# Substitutions in a minibinder against a DUF5659 protein

The target was the DUF5659 domain-containing protein from Desulfosarcina alkanivorans.

Target sequence: MSVQSQRLETTDIYKSAVFLCNGGRLAGVRFKERKRGIVSFLIEGDGILQVDLDYRNGSAQVNALQLRHTLNHLRDVLFTRLREQGERKHGNRTGGHRSGQAY

Starting binder: MSKKEIKKEAKKLKKILKKHKKRAEKIFKKRAEEDALVQLLQYFIDVAEEAISNIQNADDSTSLQWVKKQLKELVNAVDDVDELLGFLEDFDNN

Co-folded model of the target and the binder:
Amino acid sequence: MSVQSQRLETTDIYKSAVFLCNGGRLAGVRFKERKRGIVSFLIEGDGILQVDLDYRNGSAQVNALQLRHTLNHLRDVLFTRLREQGERKHGNRTGGHRSGQAY
Amino acid sequence: MSKKEIKKEAKKLKKILKKHKKRAEKIFKKRAEEDALVQLLQYFIDVAEEAISNIQNADDSTSLQWVKKQLKELVNAVDDVDELLGFLEDFDNN
Repeated sequence: MSVQSQRLETTDIYKSAVFLCNGGRLAGVRFKERKRGIVSFLIEGDGILQVDLDYRNGSAQVNALQLRHTLNHLRDVLFTRLREQGERKHGNRTGGHRSGQAY
Repeated sequence: MSKKEIKKEAKKLKKILKKHKKRAEKIFKKRAEEDALVQLLQYFIDVAEEAISNIQNADDSTSLQWVKKQLKELVNAVDDVDELLGFLEDFDNN
């Protein structure tokens, strides 16, 4: 039996964060469905299949502060990829502008 | 900024957030719950609403510095919501 770093791909950012809090590593981010903007996280790590089961069963546990930091990290990674994909549409975004700025 | 000025700014941002939430409802109807952009959108709406509540509940005994921090969180969350909505609406319409 091959005992090596397990891999999962998921579109669920909360599941991804739980994996990262439990020893997983973010191996990548990609558009699973580019036209619809469906983004997936590629996660690697020992025991991530068990964490996946725990998450689905509602028994996965995380430190709340660690989860917050991890979600912020995943948000930053995700926004970077989205901005790269939508660069030509920057000036055309509906309602996009700095909020709270009065000129 | 005084607490009074911060509360006034928060009211402006609350109105903007309300418009964003109407935009978000259209997105929530069309996309799965296990969609990172949808999940993040709801998260930052929740962050923004908590910051609004904290500012609205602040009184004379509340630290001004803490209230200023809540306003900064609110501004950032509302901006993130708008940016996410922009991406999502572009995907749905194109």

All structures and binding outcomes described here are computational predictions, and none came from an experiment.

## Design 1: K30S/Q65E/D79E

K30S/Q65E/D79E in the binder strengthened predicted binding and became the running best. Position 30 lay in the first helix and the other two in the third, and none held a steady target contact before or after. Elsewhere, binder L37 picked up target V39 and binder L40 packed against target L78 and F79, while binder F44 left target R75. The extra hydrophobic packing may have helped, but how these substitutions produced it was unclear.

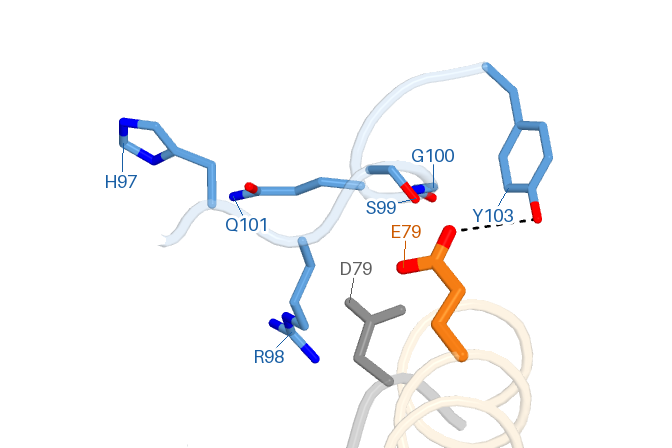
D79E near target H97, R98 and Y103, with the old side chain in gray, the new one in orange and target residues in blue. The close-ups each come from a single predicted structure, whose polar contacts are dashed; the text goes by what most predictions agree on, which may be fewer bonds.

## Design 2: W66Y/E73I/N94Q

With W66Y/E73I/N94Q, modelled binding improved, and this design became the running best. Position 66 stayed off the interface, and the binder's terminal residue 94 lost only glancing contacts. In the third helix, E73 had made no steady contact, whereas I73 packed against target Y103, as binder Y43, F44 and V47 now did too. Replacing a carboxylate with a hydrocarbon plausibly gave that ring a better surface to rest on, although E73I was never tested alone.

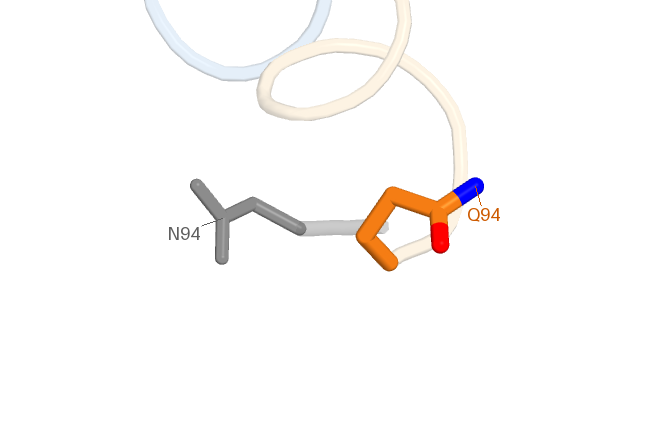
N94Q, with the old binder superposed on the new pose and no target residue near enough to draw.

## Design 3: L40N/F44Y/L84V

For the L40N/F44Y/L84V variant, predicted binding deteriorated sharply. Binder L40, in the second helix, had lain against target R75, L78 and F79. Asparagine hydrogen-bonded to R75 but gave up the two hydrophobic partners. Binder Y44 kept target Y103 and lost F79, while V84 still reached F79. The new hydrogen bond was probably poor compensation for uncovering a nonpolar patch.

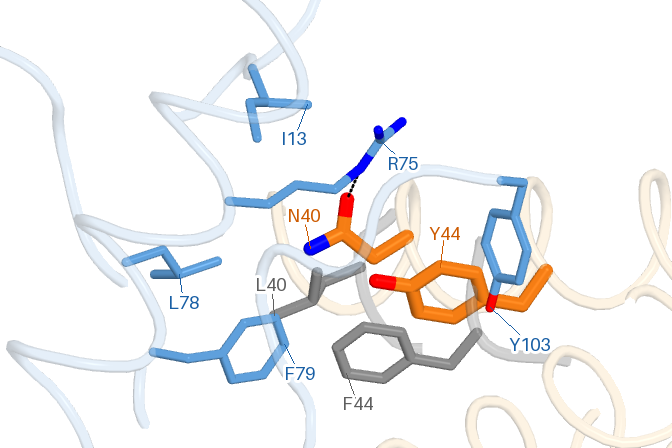
L40N and F44Y beside target R75, L78, F79 and Y103.

## Design 4: V47T/N76W/E79S

The binder with V47T/N76W/E79S was a much weaker predicted hit than the running best, and its pose shifted. Threonine is about the size of valine but carries a hydroxyl, and at binder position 47 it no longer packed on target Y103. In the third helix, N76 had rested against target R98 and Y103, which the bulky tryptophan only grazed. S79 remained out of contact. A loosened hold on the target's tail may have contributed.

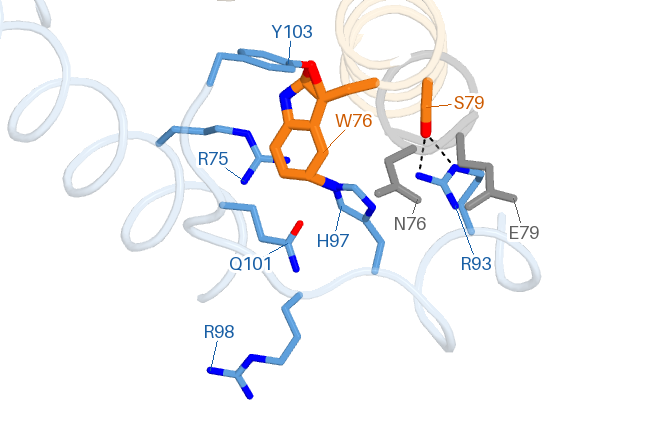
N76W and E79S with target R75, H97, R98 and Y103.

## Design 5: E34N/L40Y/Y43H

E34N/L40Y/Y43H weakened the computed binding. In the binder loop before the second helix, N34 kept the backbone hydrogen bond to target T11 but stopped packing on D12. Binder Y40 reached target I13 and L74 and hydrogen-bonded to the backbone of L71 and R75, at the expense of F79. Binder H43 lost the tyrosine's packing on target R75 and Y103 and merely brushed Y14. Whatever Y40 added did not appear to cover these losses.

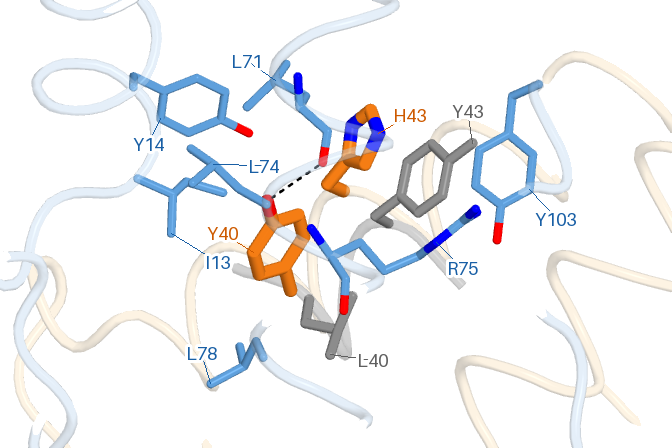
L40Y and Y43H among target I13, Y14, L71, L74, R75 and Y103.

## Design 6: R31E/E34S/D80M

With R31E/E34S/D80M, binding was predicted to be severely compromised. The binder's loop residue R31 had hydrogen-bonded to the backbone of target R36 and G37, and glutamate, which cannot donate such bonds, scarcely reached R36. Binder S34 retained the backbone bond to target T11 without the packing on D12. In the third helix, M80 still touched target F79 but lacked the aspartate's salt bridge to R83 and hydrogen bond to Y103. Losing polar anchors in two separate places was the likely cost.

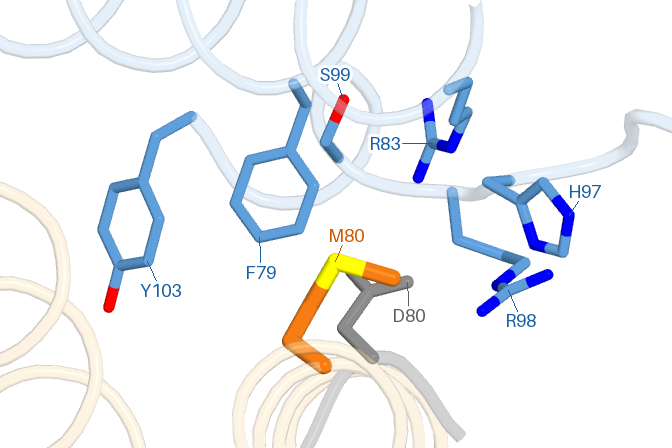
D80M with target F79, R83, R98 and Y103.

## Design 7: A36T/F44Y/E79Q

For A36T/F44Y/E79Q, modelled binding fell steeply. Binder A36, early in the second helix, had made a backbone-to-backbone hydrogen bond with target T11 and packed on I13. Threonine kept both, adding packing on target F41 and hydrogen bonds to the T11 and V39 backbone. Binder Q79 only skimmed target R98. Binder Y44 exchanged target F79 and Y103 for R75 and a hydrogen bond to N72, and binder L40 also lost F79. The thinner cover over F79 offered one explanation.

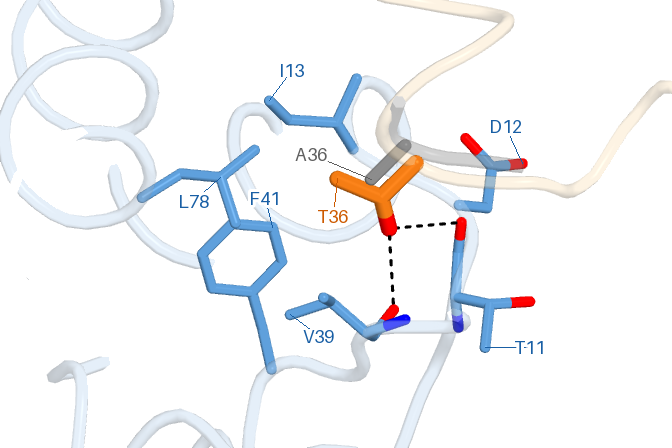
A36T beside target T11, I13, V39 and F41.

## Design 8: F44M/D80L/D90T

The F44M/D80L/D90T binder came out as a far weaker hit than the running best in the prediction. M44 and L80 both packed on target F79, but neither engaged Y103, and leucine could not replace the salt bridge from binder D80 to target R83. Binder position 90 lost only a faint touch on target H90. As in design 6, a nonpolar residue at 80 seemed a poor match for a site bordered by arginines.

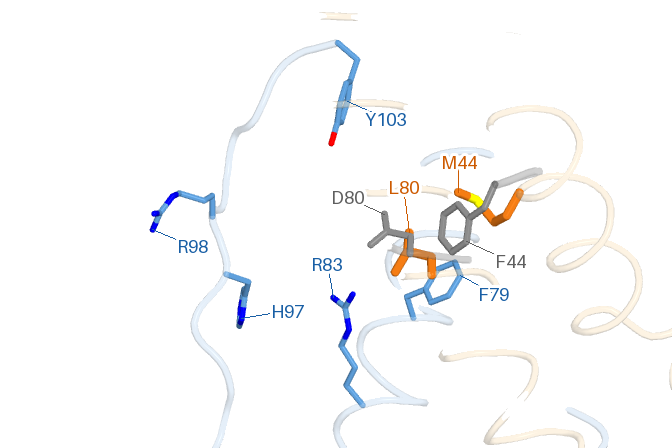
D80L and F44M near target F79, R83, R98 and Y103.

## Design 9: A36L/E79Q/D80E

A36L/E79Q/D80E greatly weakened predicted binding and left no reliable pose from which to read contacts. Binder A36 had sat close enough to target T11 for their backbones to bond, so leucine may have been too large. D80E kept the charge but lengthened a side chain that had engaged target F79, R83 and Y103. Binder E79 had held no steady contact.

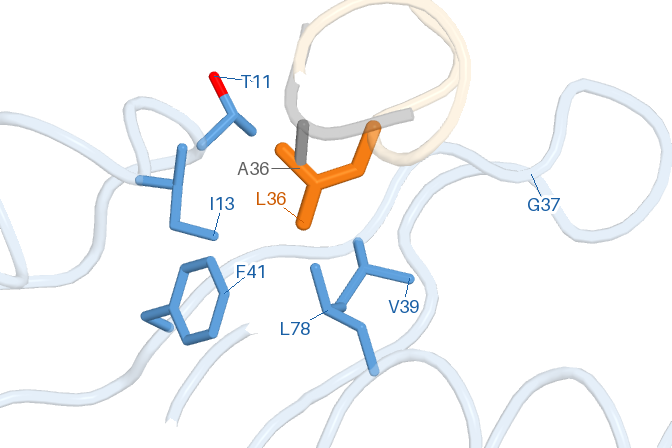
A36L with target T11, I13, V39, F41 and L78.

## Design 10: E34D/A36S/V47Q

With E34D/A36S/V47Q, expected binding was badly compromised. Locally the contacts looked sound: binder D34 added a backbone bond to target D12, and S36 kept target T11 and I13 while gaining F41. However, binder Q47 lost target Y103, binder L37 lost V39, and binder L40 moved from L78 and F79 toward I13. The hydrophobic packing probably mattered more than the additions around the loop.

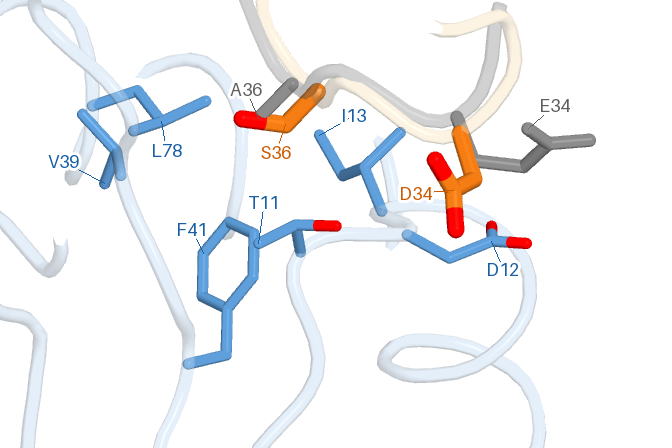
A36S and E34D beside target T11, D12, I13 and F41.

## Design 11: E33P/E34I/F44L/T62N

For the E33P/E34I/F44L/T62N variant, predicted binding improved, making it the running best. Binder positions 33 and 62, both in loops, made no steady target contact before or after. I34 preserved the backbone bond to target T11 and the packing on D12 without putting a negative charge beside that aspartate, and proline may have stiffened the loop.

Binder L44 kept target F79 and released Y103. Binder Y43 left target R75, packed on R68 and L71 and hydrogen-bonded to R68, while A36 lost target I13 and L40 lost F79. Charge relief and the repositioned tyrosine could both have helped, but the substitutions were not separated.

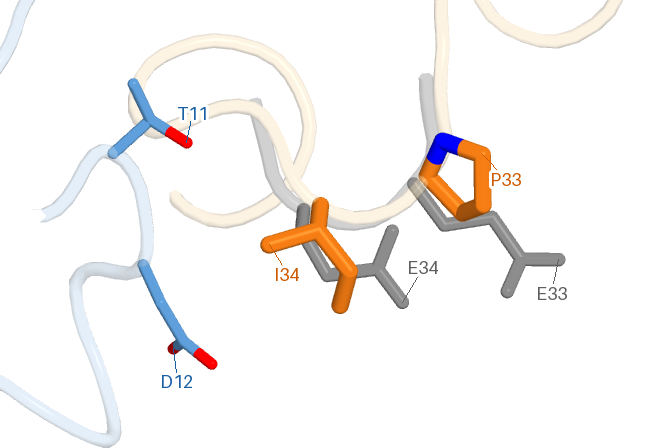
E34I and E33P next to target T11 and D12.

## Design 12: P33E/I73E/E79D/Q94N

The binder with P33E/I73E/E79D/Q94N was predicted to be a much weaker hit than the running best, and could not be placed with confidence. All four substitutions restored starting residues. Of those removed, only I73 had held a firm contact, on target Y103, while Q94 had grazed target K35. Losing that packing, or the proline's rigidity, may have mattered, but the contacts did not explain so large a drop.

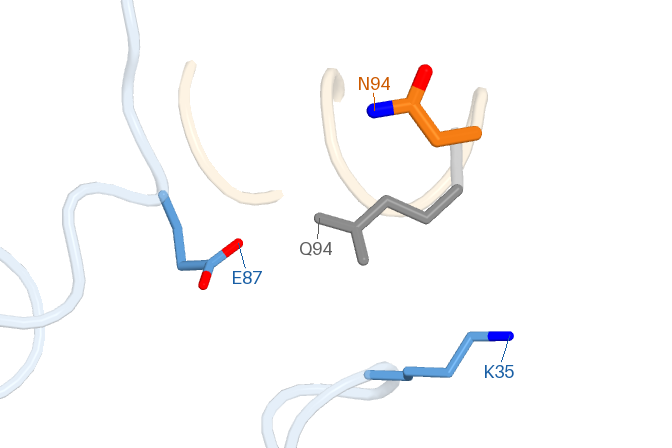
Q94N near target K35 and E87, with the variant superposed on the earlier design's pose.

## Design 13: A36H/L37Y/V47Y

A36H/L37Y/V47Y sharply weakened modelled binding. Binder H36 touched target T11, V39, F41 and L78, but its backbone now paired with G37 instead of T11. Binder Y37 kept target L82 and gained G37 while losing the leucine's contacts with V39 and L78. Y47, where valine had become idle, reached target A102. In the binder loop, I34 lost target T11 and D12, and R31 lost R36, suggesting that the larger rings had pushed the loop out of register.

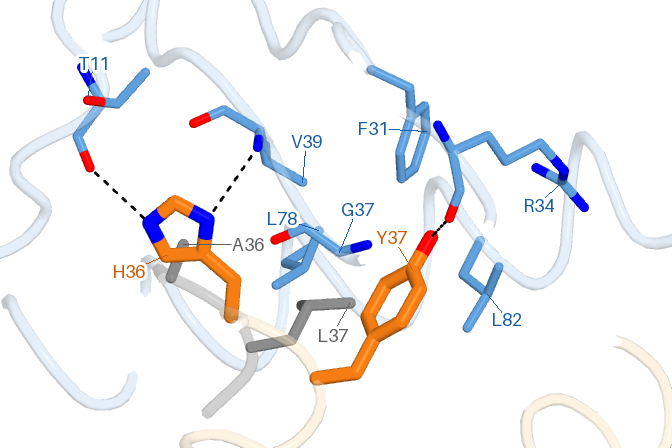
A36H and L37Y among target T11, G37, V39, L78 and L82.

## Design 14: L37V/L40Y/F87Y

With L37V/L40Y/F87Y, predicted binding was heavily compromised and no dependable pose emerged. Binder L37 had spanned target V39, L78 and L82, L40 had covered R75 and L78, and F87, in the third helix, had lain on L82 and R83. Shortening one side chain and adding hydroxyl-bearing bulk at the others probably spoiled the fit around target L78 and L82.

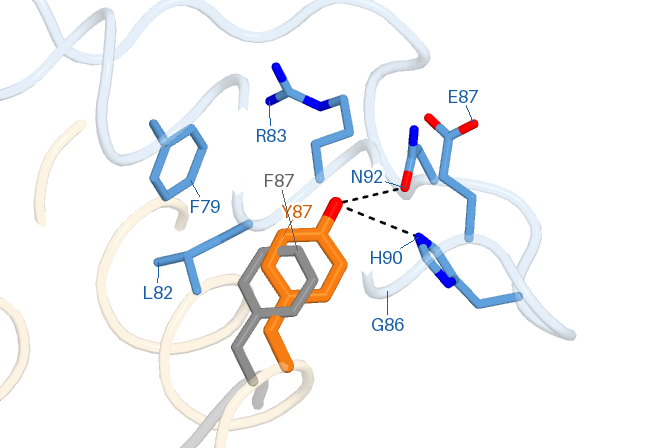
F87Y with target F79, L82, R83 and G86.

## Design 15: Y43F/L44Y/E83P

For Y43F/L44Y/E83P, computed binding deteriorated markedly and the pose moved. Without its hydroxyl, binder residue 43 lost its hydrogen bonds to target R68 and N72, keeping L71 and meeting Y14. Binder Y44 traded target F79 for a bond to N72, as in design 7. Binder P83 gave up the glutamate's salt bridge to target R83, and a proline would also be expected to disturb the third helix. The binder's I34 again lost target T11 and D12.

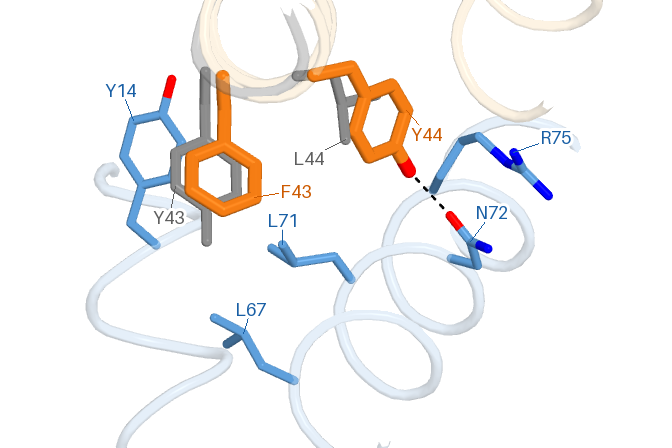
Y43F and L44Y near target Y14, L71, N72 and R75, with the old binder superposed on the new pose.

## Design 16: Q39N/L40F/E83D/F91Y

The Q39N/L40F/E83D/F91Y binder was a far weaker predicted hit than the running best, and its placement was too uncertain to interpret. Binder Q39 had hydrogen-bonded to target D12 and the I13 backbone, and E83 had paired with target R83, so the shorter side chains may have fallen short. L40F added bulk where leucine had met target R75 and L78, and F91Y added a hydroxyl to a ring that had packed on target R36, G37 and L82. Each substitution was conservative, yet all altered working contacts.

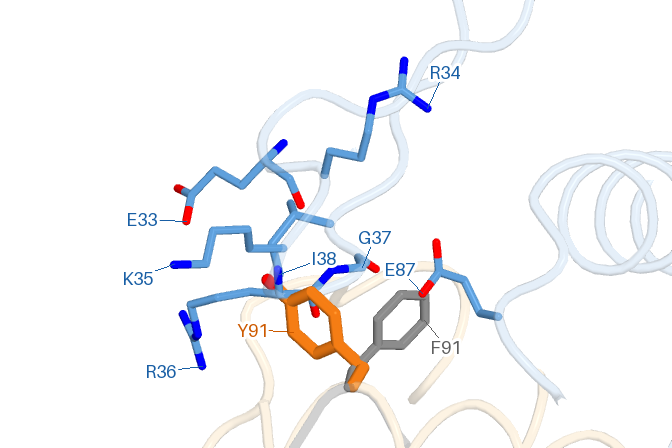
F91Y beside target K35, R36, G37 and I38, with the variant superposed on the earlier design's pose.

## Design 17: L37E/L44F/V47T/N76H

L37E/L44F/V47T/N76H in the binder weakened predicted binding drastically, again without a trustworthy pose. V47 and N76 had no steady contacts in the running best, and phenylalanine at 44 had been tolerated in earlier designs. The likeliest cause was therefore L37E, which put a charge where leucine had nestled against target V39, L78 and L82.

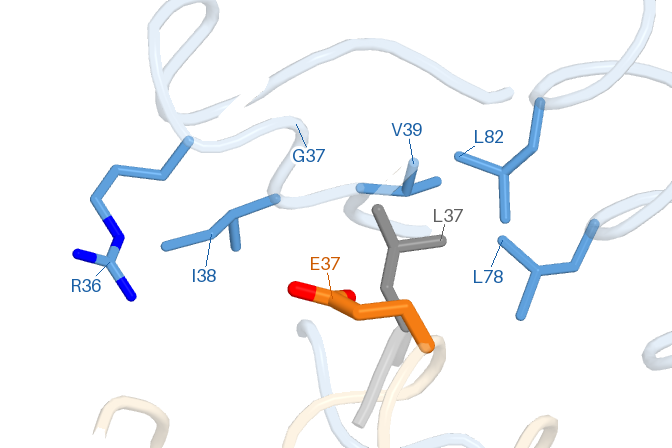
L37E with target G37, V39, L78 and L82.

## What the target wants from a binder

Design 11 was the best overall, with a confidently modelled interface and predicted binding far better than the start. It carried K30S/Q65E/D79E, W66Y/E73I/N94Q and E33P/E34I/F44L/T62N.

Final binder: MSKKEIKKEAKKLKKILKKHKKRAEKIFKSRAPIDALVQLLQYLIDVAEEAISNIQNADDSNSLEYVKKQLKILVNAVEDVDELLGFLEDFDNQ

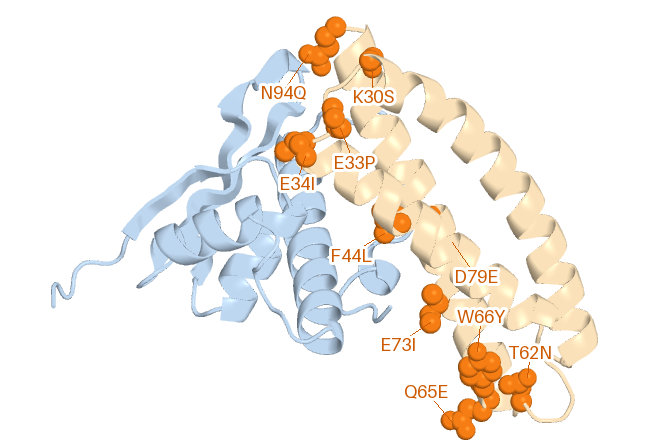
The final complex, with the target in pale blue, the binder in pale orange and side chains that differ from the start as orange spheres.

Because substitutions always came in groups, the preferences at single positions were inferred. The predictions favored a hydrophobic center, with binder L37, L40, L44, L84, F87 and F91 covering the target surface around V39, L78, F79 and L82, and binder I73 against target Y103. At target T11 and D12, they favored backbone hydrogen bonds from a nonpolar I34 and a small A36, with the full reach of binder Q39 alongside.

Around that center, the favored binder side chains were polar partners: R31 for the backbone of target R36 and G37, Y43 for target R68 and N72, and the acids E50, D80 and E83 for target R68, R98 and R83, respectively.

The predictions disfavored designs with anything larger than alanine at binder position 36, replacements for the leucines at 37 and 40, tyrosine at 44, or changes to the acids at 80 and 83. They also gave little reason to add hydrogen bonds at the expense of hydrophobic packing.